Client: A phenylalanine stands out among the many charged residues of this helical site. The target is a GTP-binding protein from Bacteroidota, and the binder is a nanobody.

Target sequence: MENHILINEFPEFSEKISDLKQTDNHFKKLFNDYDEVNGKIKHYEAGEQNHTTDEFLTELRKIRLHLKDEIYEYLKTQP

Starting nanobody: QVQLQESGGGLVQAGGSLRLSCKASGIDSSDHPMTWYRQAPGKERELVALITPLGETATVDSVKGRFTISRDNVQNTVYLEMNNLKPEDTAVYYCNASNRALGLDYWGQGTQVTVSS

The predicted pose of the binder on its target:
């Protein structure tokens, strides 16, 4: 089970992430969406693994990846 | 004041279809992940489907291909279209919006779905 805490995904932006979480409403929204989806992934990964959850987790992981990409693009446009 | 109001439940024969609605007020359903849950008697509440602000969806494997979550941003309403219903789908279905960072967790009152064999 990997830890996908957002700051760990973008260590080069750690200070910017900490600042934007406090000051930028759009970033707060993206961060919260990522955190909600990542939390659900961690919940289902921690339960008993079986074939009835494989496609669900795949869908959630794709959503997390999309949110990660959106966050990255946003971080690149910020001073 | 945030309210989520579910509707569309009822009694249906196995193989039938229902469309559940979750009308949101006081909150914009396109600003949060929105989730349908269900709870059968004596069981824990379980996630059924999720839709994100970007319109991406995830559906649990037990209902995949039978249930579809969607959102109408003009009506501020989230839907759960349920097809090929089975007796094991019998439950109270709940709509949820949560925001962990703000400590917010909003639930509707639930709508009963009963599938007879």

How do they meet?

Consultant: That residue is target Phe56, and the binder's Leu47, Ala58 and Val60 gather around it. Numbering is sequential along each chain, not by an antibody scheme. The binder's CDR2 also reaches target Asp33, Ile63 and His66, while its framework Asp61 hydrogen-bonds to the target backbone. Binder Asp31, Lys64 and Arg100 form salt bridges with target Lys29, Glu59 and Asp35, respectively. Every structure and effect on binding here comes from computation, not experiment.

Client: What does E56P+R100K do?

Consultant: Predicted affinity falls. Binder Glu56 in CDR2 starts against target Ile63 and His66, and Arg100 in CDR3 holds target Asp35 by both side chain and backbone. Proline restricts a loop, and lysine offers fewer hydrogen bonds than arginine. Either could matter, but the variant cannot be placed reliably, so its contacts are unknown.

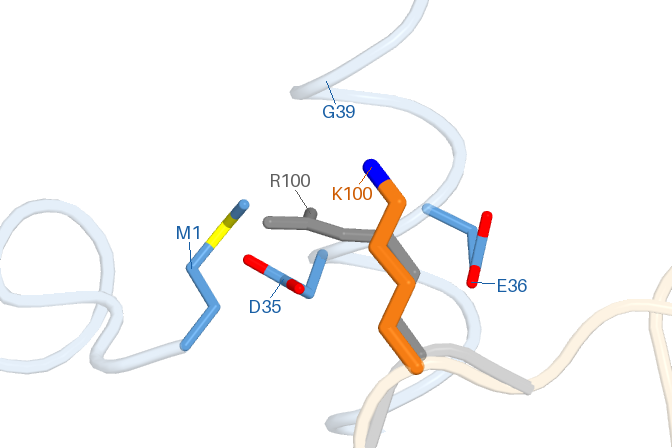
R100K near target Met1, Asp35, Glu36 and Gly39, with the old side chain gray, the new one orange and target residues blue. In every panel, a dashed line is a polar contact in that particular model; the text goes by what most predictions agree on, which may be fewer bonds.

Client: And P33M+L54V+A101L, one mutation in each CDR?

Consultant: Predicted affinity is about level, so the starting design remains the running best. Binder Met33 trades proline's contact with target Asp33 for Glu36, Val37 and Lys40, and binder Leu101 reaches target Lys28 and Asn32. However, the shorter Val54 loses target His66, and some packing disappears elsewhere. Gains and losses may cancel.

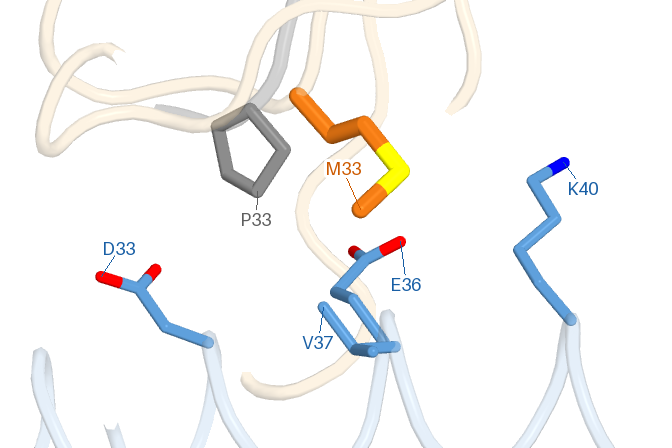
P33M with target Asp33, Glu36, Val37 and Lys40.

Client: What about T35W in CDR1?

Consultant: It lowers predicted affinity. The binder's threonine only grazes target Lys40, and tryptophan yields no dependable model of the complex. The large ring may simply lack room.

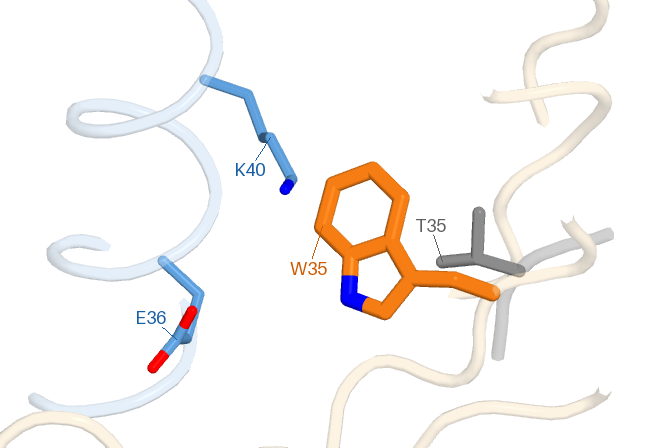
T35W beside target Glu36 and Lys40.

Client: How does A58V in CDR2 fare?

Consultant: Predicted affinity falls. The methyl group of binder Ala58 nestles against target Phe56 and Leu60. With valine the binding arrangement becomes uncertain, suggesting that this space is too tight for a branched side chain, even a hydrophobic one.

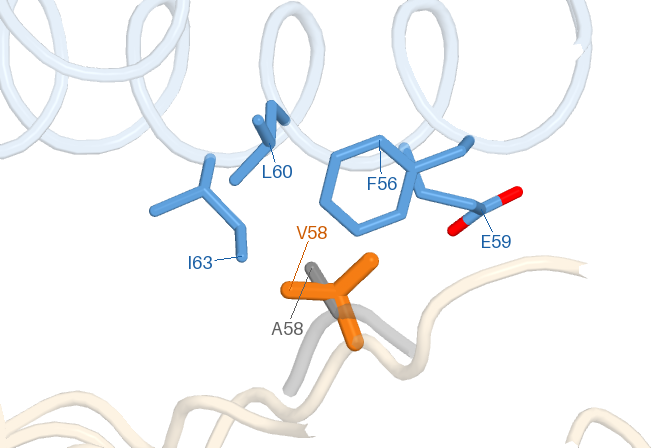
A58V among target Phe56, Glu59, Leu60 and Ile63.

Client: And A58K?

Consultant: Predicted affinity falls sharply. Lysine could in principle pair with nearby target Glu59, but no trustworthy pose emerges. A long, charged chain probably fits poorly where alanine meets hydrophobic residues.

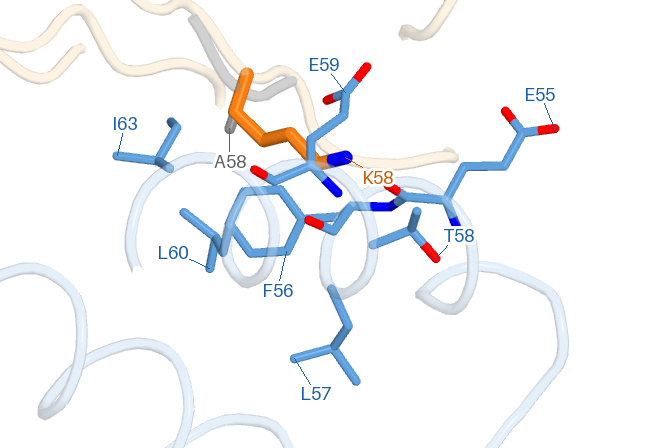
A58K laid onto the earlier design's pose, near target Phe56, Glu59, Leu60 and Ile63.

Client: What does A58R give?

Consultant: A large fall in predicted affinity, again with no reliable placement. These three single mutations suggest that the space beside target Phe56 and Leu60 takes little more than a methyl group.

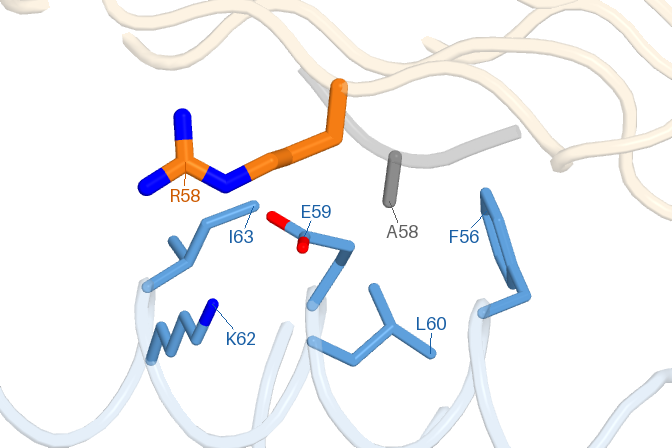
A58R with target Phe56, Glu59, Leu60, Lys62 and Ile63.

Client: How about T59S+N99G+A101N?

Consultant: Predicted affinity falls steeply. Binder Thr59 bonds to target Glu59 through its backbone, which serine could also do, while CDR3's Asn99 and Ala101 only skim the target around Asn32. Those light contacts don't explain the loss, and the variant's pose is unresolved. Glycine might loosen CDR3, but no mutation is isolated.

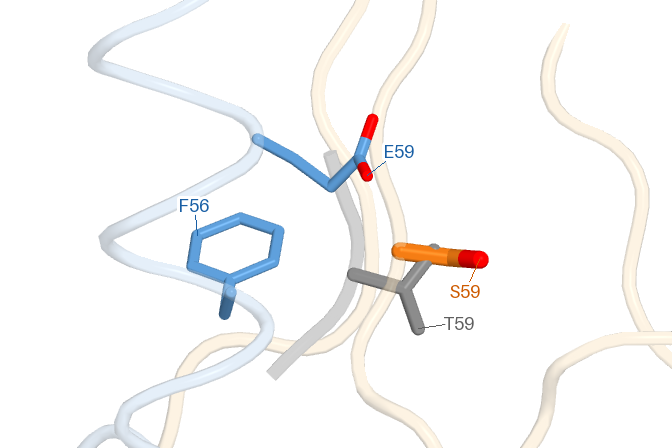
T59S beside target Phe56 and Glu59.

Client: What happens with S29V+D31E+P33L, all in CDR1?

Consultant: Predicted affinity rises, and this becomes the running best. Binder Val29, like the serine before it, makes no lasting contact, and Glu31 keeps the salt bridge to target Lys29. Binder Leu33 rests on target Lys40 where proline meets Asp33, and binder Ala101 gains a backbone hydrogen bond to target Asn32. Leucine against lysine's hydrocarbon stem is a plausible benefit, but the credit belongs to the set.

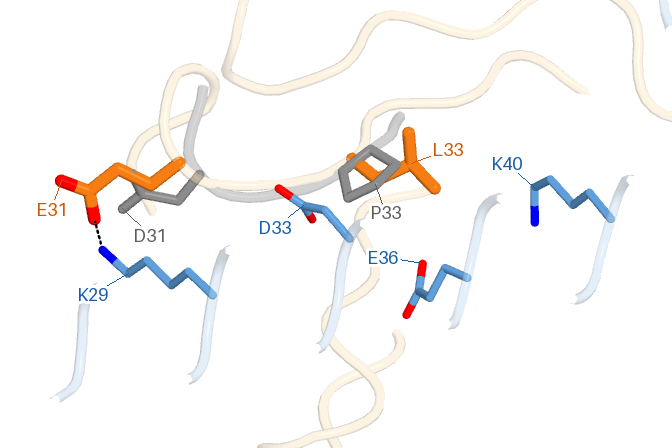
P33L and D31E with target Lys29, Asp33, Glu36 and Lys40.

Client: On that background, what does L50W+P53R+L54R do?

Consultant: Predicted affinity falls a long way. In the running best, binder Leu50 lies against target Lys40 and Leu60, Pro53 against target Asp33, and Leu54 against target Leu67 and Glu70. The variant has no convincing pose. Although acidic partners are close, so much added bulk and charge may disrupt the fit of CDR2.

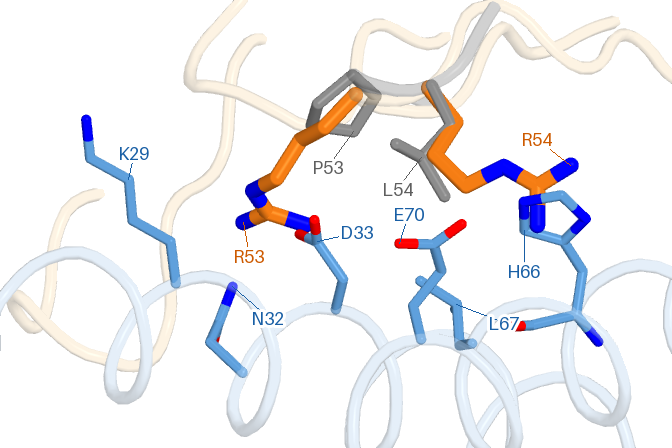
L54R and P53R laid onto the earlier design's pose, near target Lys29, Asp33, Leu67 and Glu70.

Client: And E56L alone?

Consultant: Predicted affinity falls. Leucine keeps contact with target Ile63 and His66 and adds Leu67, but it cannot make glutamate's hydrogen bond to His66. Binder Leu50, Thr52 and Ala58 also each lose a packing contact. New hydrogen bonds elsewhere, including one from the binder's Leu54 backbone to target Asp33, apparently don't compensate.

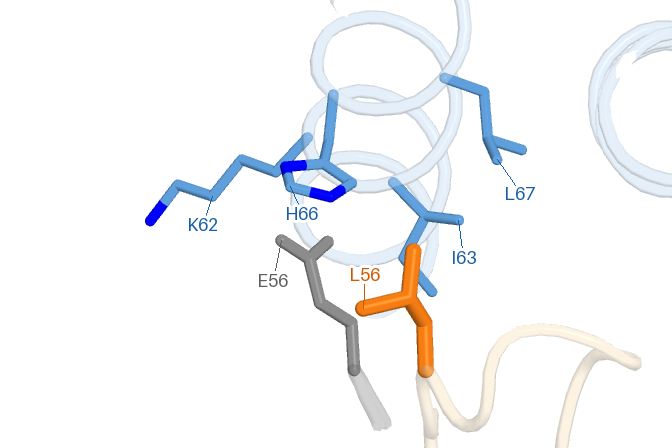
E56L near target Lys62, Ile63, His66 and Leu67.

Client: What comes of E56Y+A58G?

Consultant: The pair lowers predicted affinity. Tyrosine likewise reaches target Leu67 and gives up the hydrogen bond to His66. Glycine removes the methyl group that meets target Phe56 and Leu60, leaving only faint contact. Either loss could be responsible.

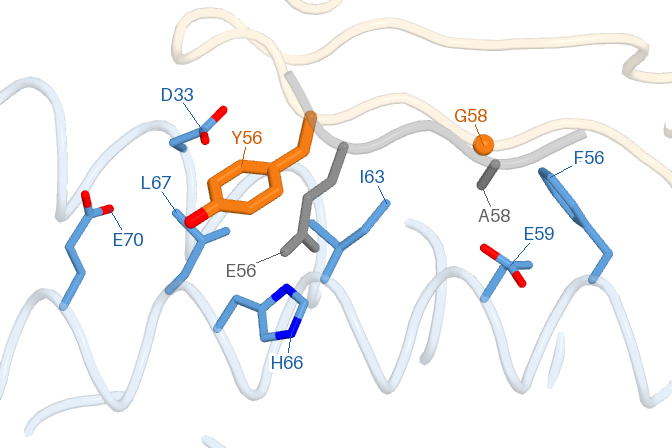
E56Y and A58G with target Phe56, Ile63, His66 and Leu67.

Client: How does S98K in CDR3 turn out?

Consultant: Predicted affinity falls. Binder Ser98 hydrogen-bonds to target Glu36, whereas lysine hardly meets it, and binder Arg100 stops packing there too. An opposite charge seems a poor substitute for a short, well-placed hydroxyl.

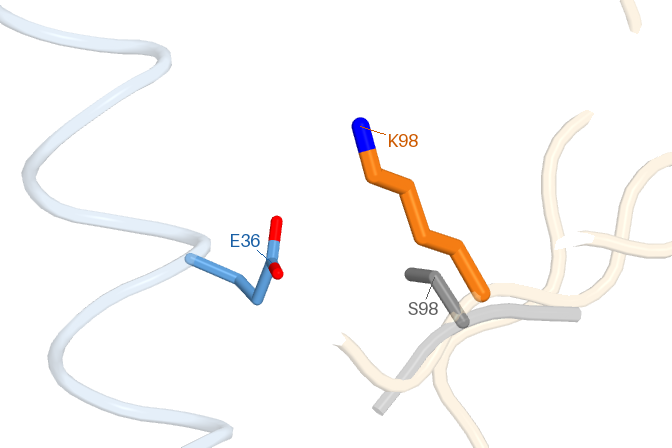
S98K beside target Glu36.

Client: What about L54I+T59S?

Consultant: Predicted affinity falls here. Binder Ile54 touches target His66 and Leu67 instead of Leu67 and Glu70, while Ser59 preserves the backbone bond to target Glu59. Binder Ala58 shifts from target Leu60 to Glu59. That may cost hydrophobic packing, though the contacts give no clear cause.

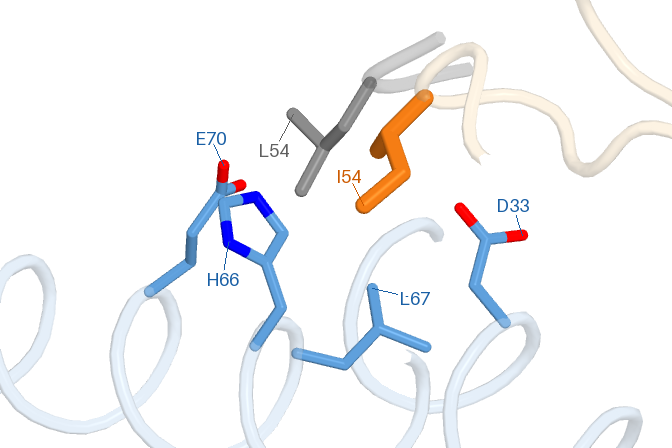
L54I with target Asp33, His66, Leu67 and Glu70.

Client: And E56P+T57A?

Consultant: There is a fall in predicted affinity. Binder Pro56 keeps target Ile63 but loses His66, hydrogen bond included, and binder position 57 stays peripheral. The same three packing contacts vanish as with E56L, hinting at a similar shift of CDR2.

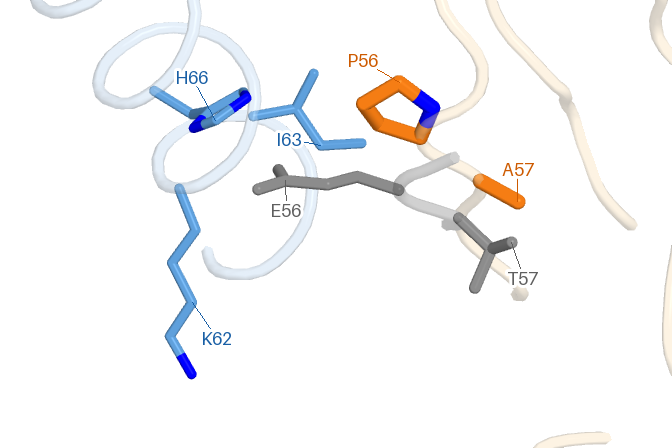
E56P and T57A near target Lys62, Ile63 and His66.

Client: What does P53A do?

Consultant: Predicted affinity rises greatly, and the mutation joins the running best. Where proline merely rests against target Asp33, binder Ala53 makes a backbone hydrogen bond to it and touches target Lys29. Proline lacks a backbone NH, so replacing it probably supplies a donor for the aspartate. Binder Leu54 also bonds to Asp33 through its backbone and reaches target Leu30. Those two contacts appear with E56L as well, which makes Ala53's own bond the likelier explanation.

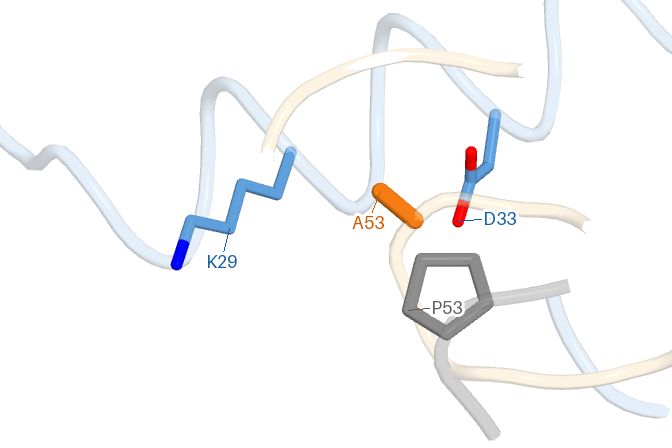
P53A beside target Lys29 and Asp33.

Client: From there, what about L33I+E56W+R100K?

Consultant: Predicted affinity hardly moves, so none is carried forward. Binder Ile33 meets target Glu36, as Leu33 now does. Tryptophan lies against target Ile63 and His66 without glutamate's hydrogen bond, and lysine keeps target Glu36 but loses the Asp35 salt bridge. A new hydrogen bond from binder Thr52 to target Asp33 may offset this, and neither lost bond looks indispensable here.

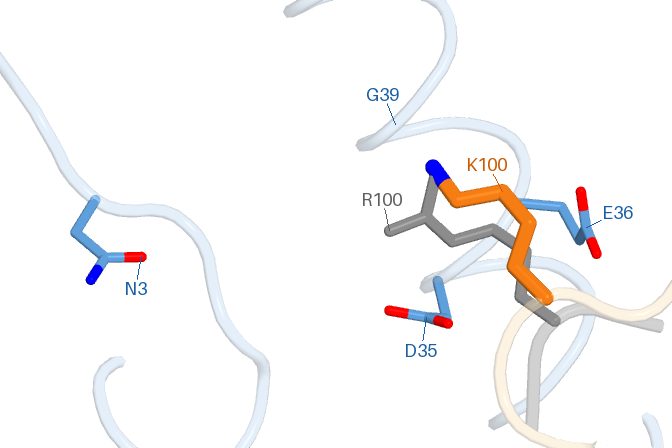
R100K with target Asn3, Asp35, Glu36 and Gly39.

Client: How does T57R fare?

Consultant: It leaves predicted affinity essentially unchanged, and the running best keeps threonine. That CDR2 residue just brushes target Ile63. Arginine also brushes target Glu59 but forms no salt bridge, so its charge seems to go unused.

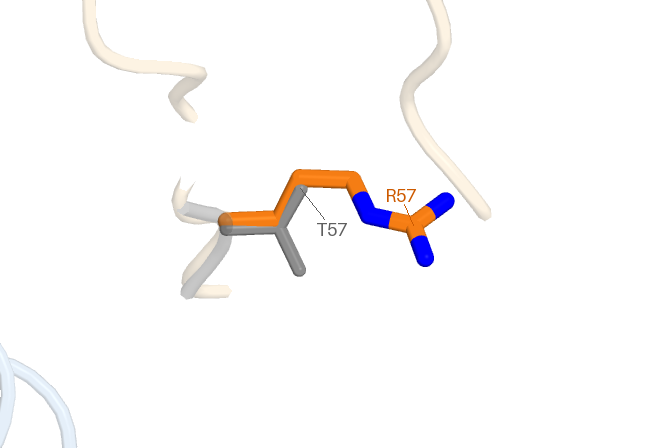
T57R, with no target residue close enough to be drawn.

Client: What is the effect of S30D+A101L?

Consultant: Predicted affinity rises, and both mutations enter the running best. In CDR1, Asp30 turns a glancing contact with target Lys29 into a salt bridge. In CDR3, Leu101 spreads over target Lys21, Lys28, Phe31 and Asn32, a surface alanine scarcely reaches, and its backbone bonds to Asn32. An aromatic ring and lysine stems should suit leucine. Still, A101L also appears in an earlier neutral combination, and neither mutation is tested alone.

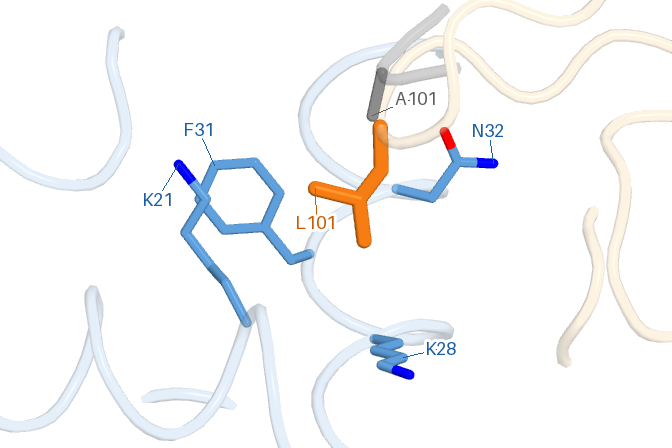
A101L with target Lys21, Lys28, Phe31 and Asn32.

Client: And D30G+A58G+L101G?

Consultant: Predicted affinity falls heavily. The glycines remove position 30's salt bridge to target Lys29, weaken contact with target Phe56 and vacate the patch around target Phe31. Binder Arg100 also loses its salt bridge to target Asp35. Lost contacts and floppier loops could both contribute, in unknown shares.

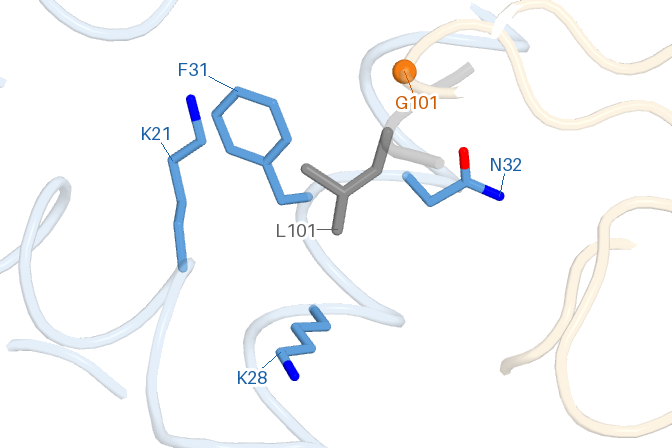
L101G with target Lys21, Lys28, Phe31 and Asn32.

Client: Which design is best overall?

Consultant: The one carrying S29V+S30D+D31E+P33L+P53A+A101L, with predicted affinity far above the start and a confidently modelled interface.

Final nanobody: QVQLQESGGGLVQAGGSLRLSCKASGIDVDEHLMTWYRQAPGKERELVALITALGETATVDSVKGRFTISRDNVQNTVYLEMNNLKPEDTAVYYCNASNRLLGLDYWGQGTQVTVSS

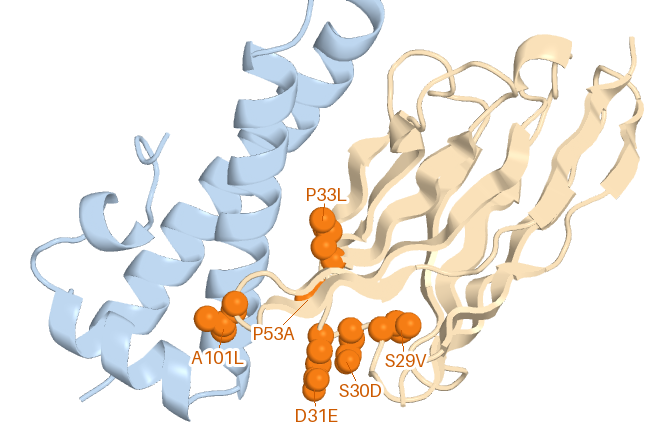
The whole final complex, with the target pale blue, the binder pale orange and side chains that differ from the start as orange spheres.

Client: So what does this target want from a binder?

Consultant: The predictions favor a CDR2 backbone that can hydrogen-bond to target Asp33, with alanine in place of proline at binder position 53 as the clearest single gain. They also favor alanine at binder position 58, beside Leu47, Leu50 and Val60, in the cluster around target Phe56, and a small hydrogen-bonding serine at 98 for target Glu36. With support only from combinations, they favor an acidic residue at binder position 30 for target Lys29, leucine at 33 near target Glu36, and leucine at 101 over the patch at target Phe31.

Binder Tyr37, Asp61 and Lys64 supply polar framework contacts, although no variant tests them. Glutamate at 56 and arginine at 100 are reasonable to keep, but one variant replaces both at no clear predicted cost. The predictions argue against anything larger than alanine at binder position 58, tryptophan at 35, lysine at 98 and leucine at 56. They also disfavor loading CDR2 with several bulky or positive residues at once, and stripping contact side chains down to glycine.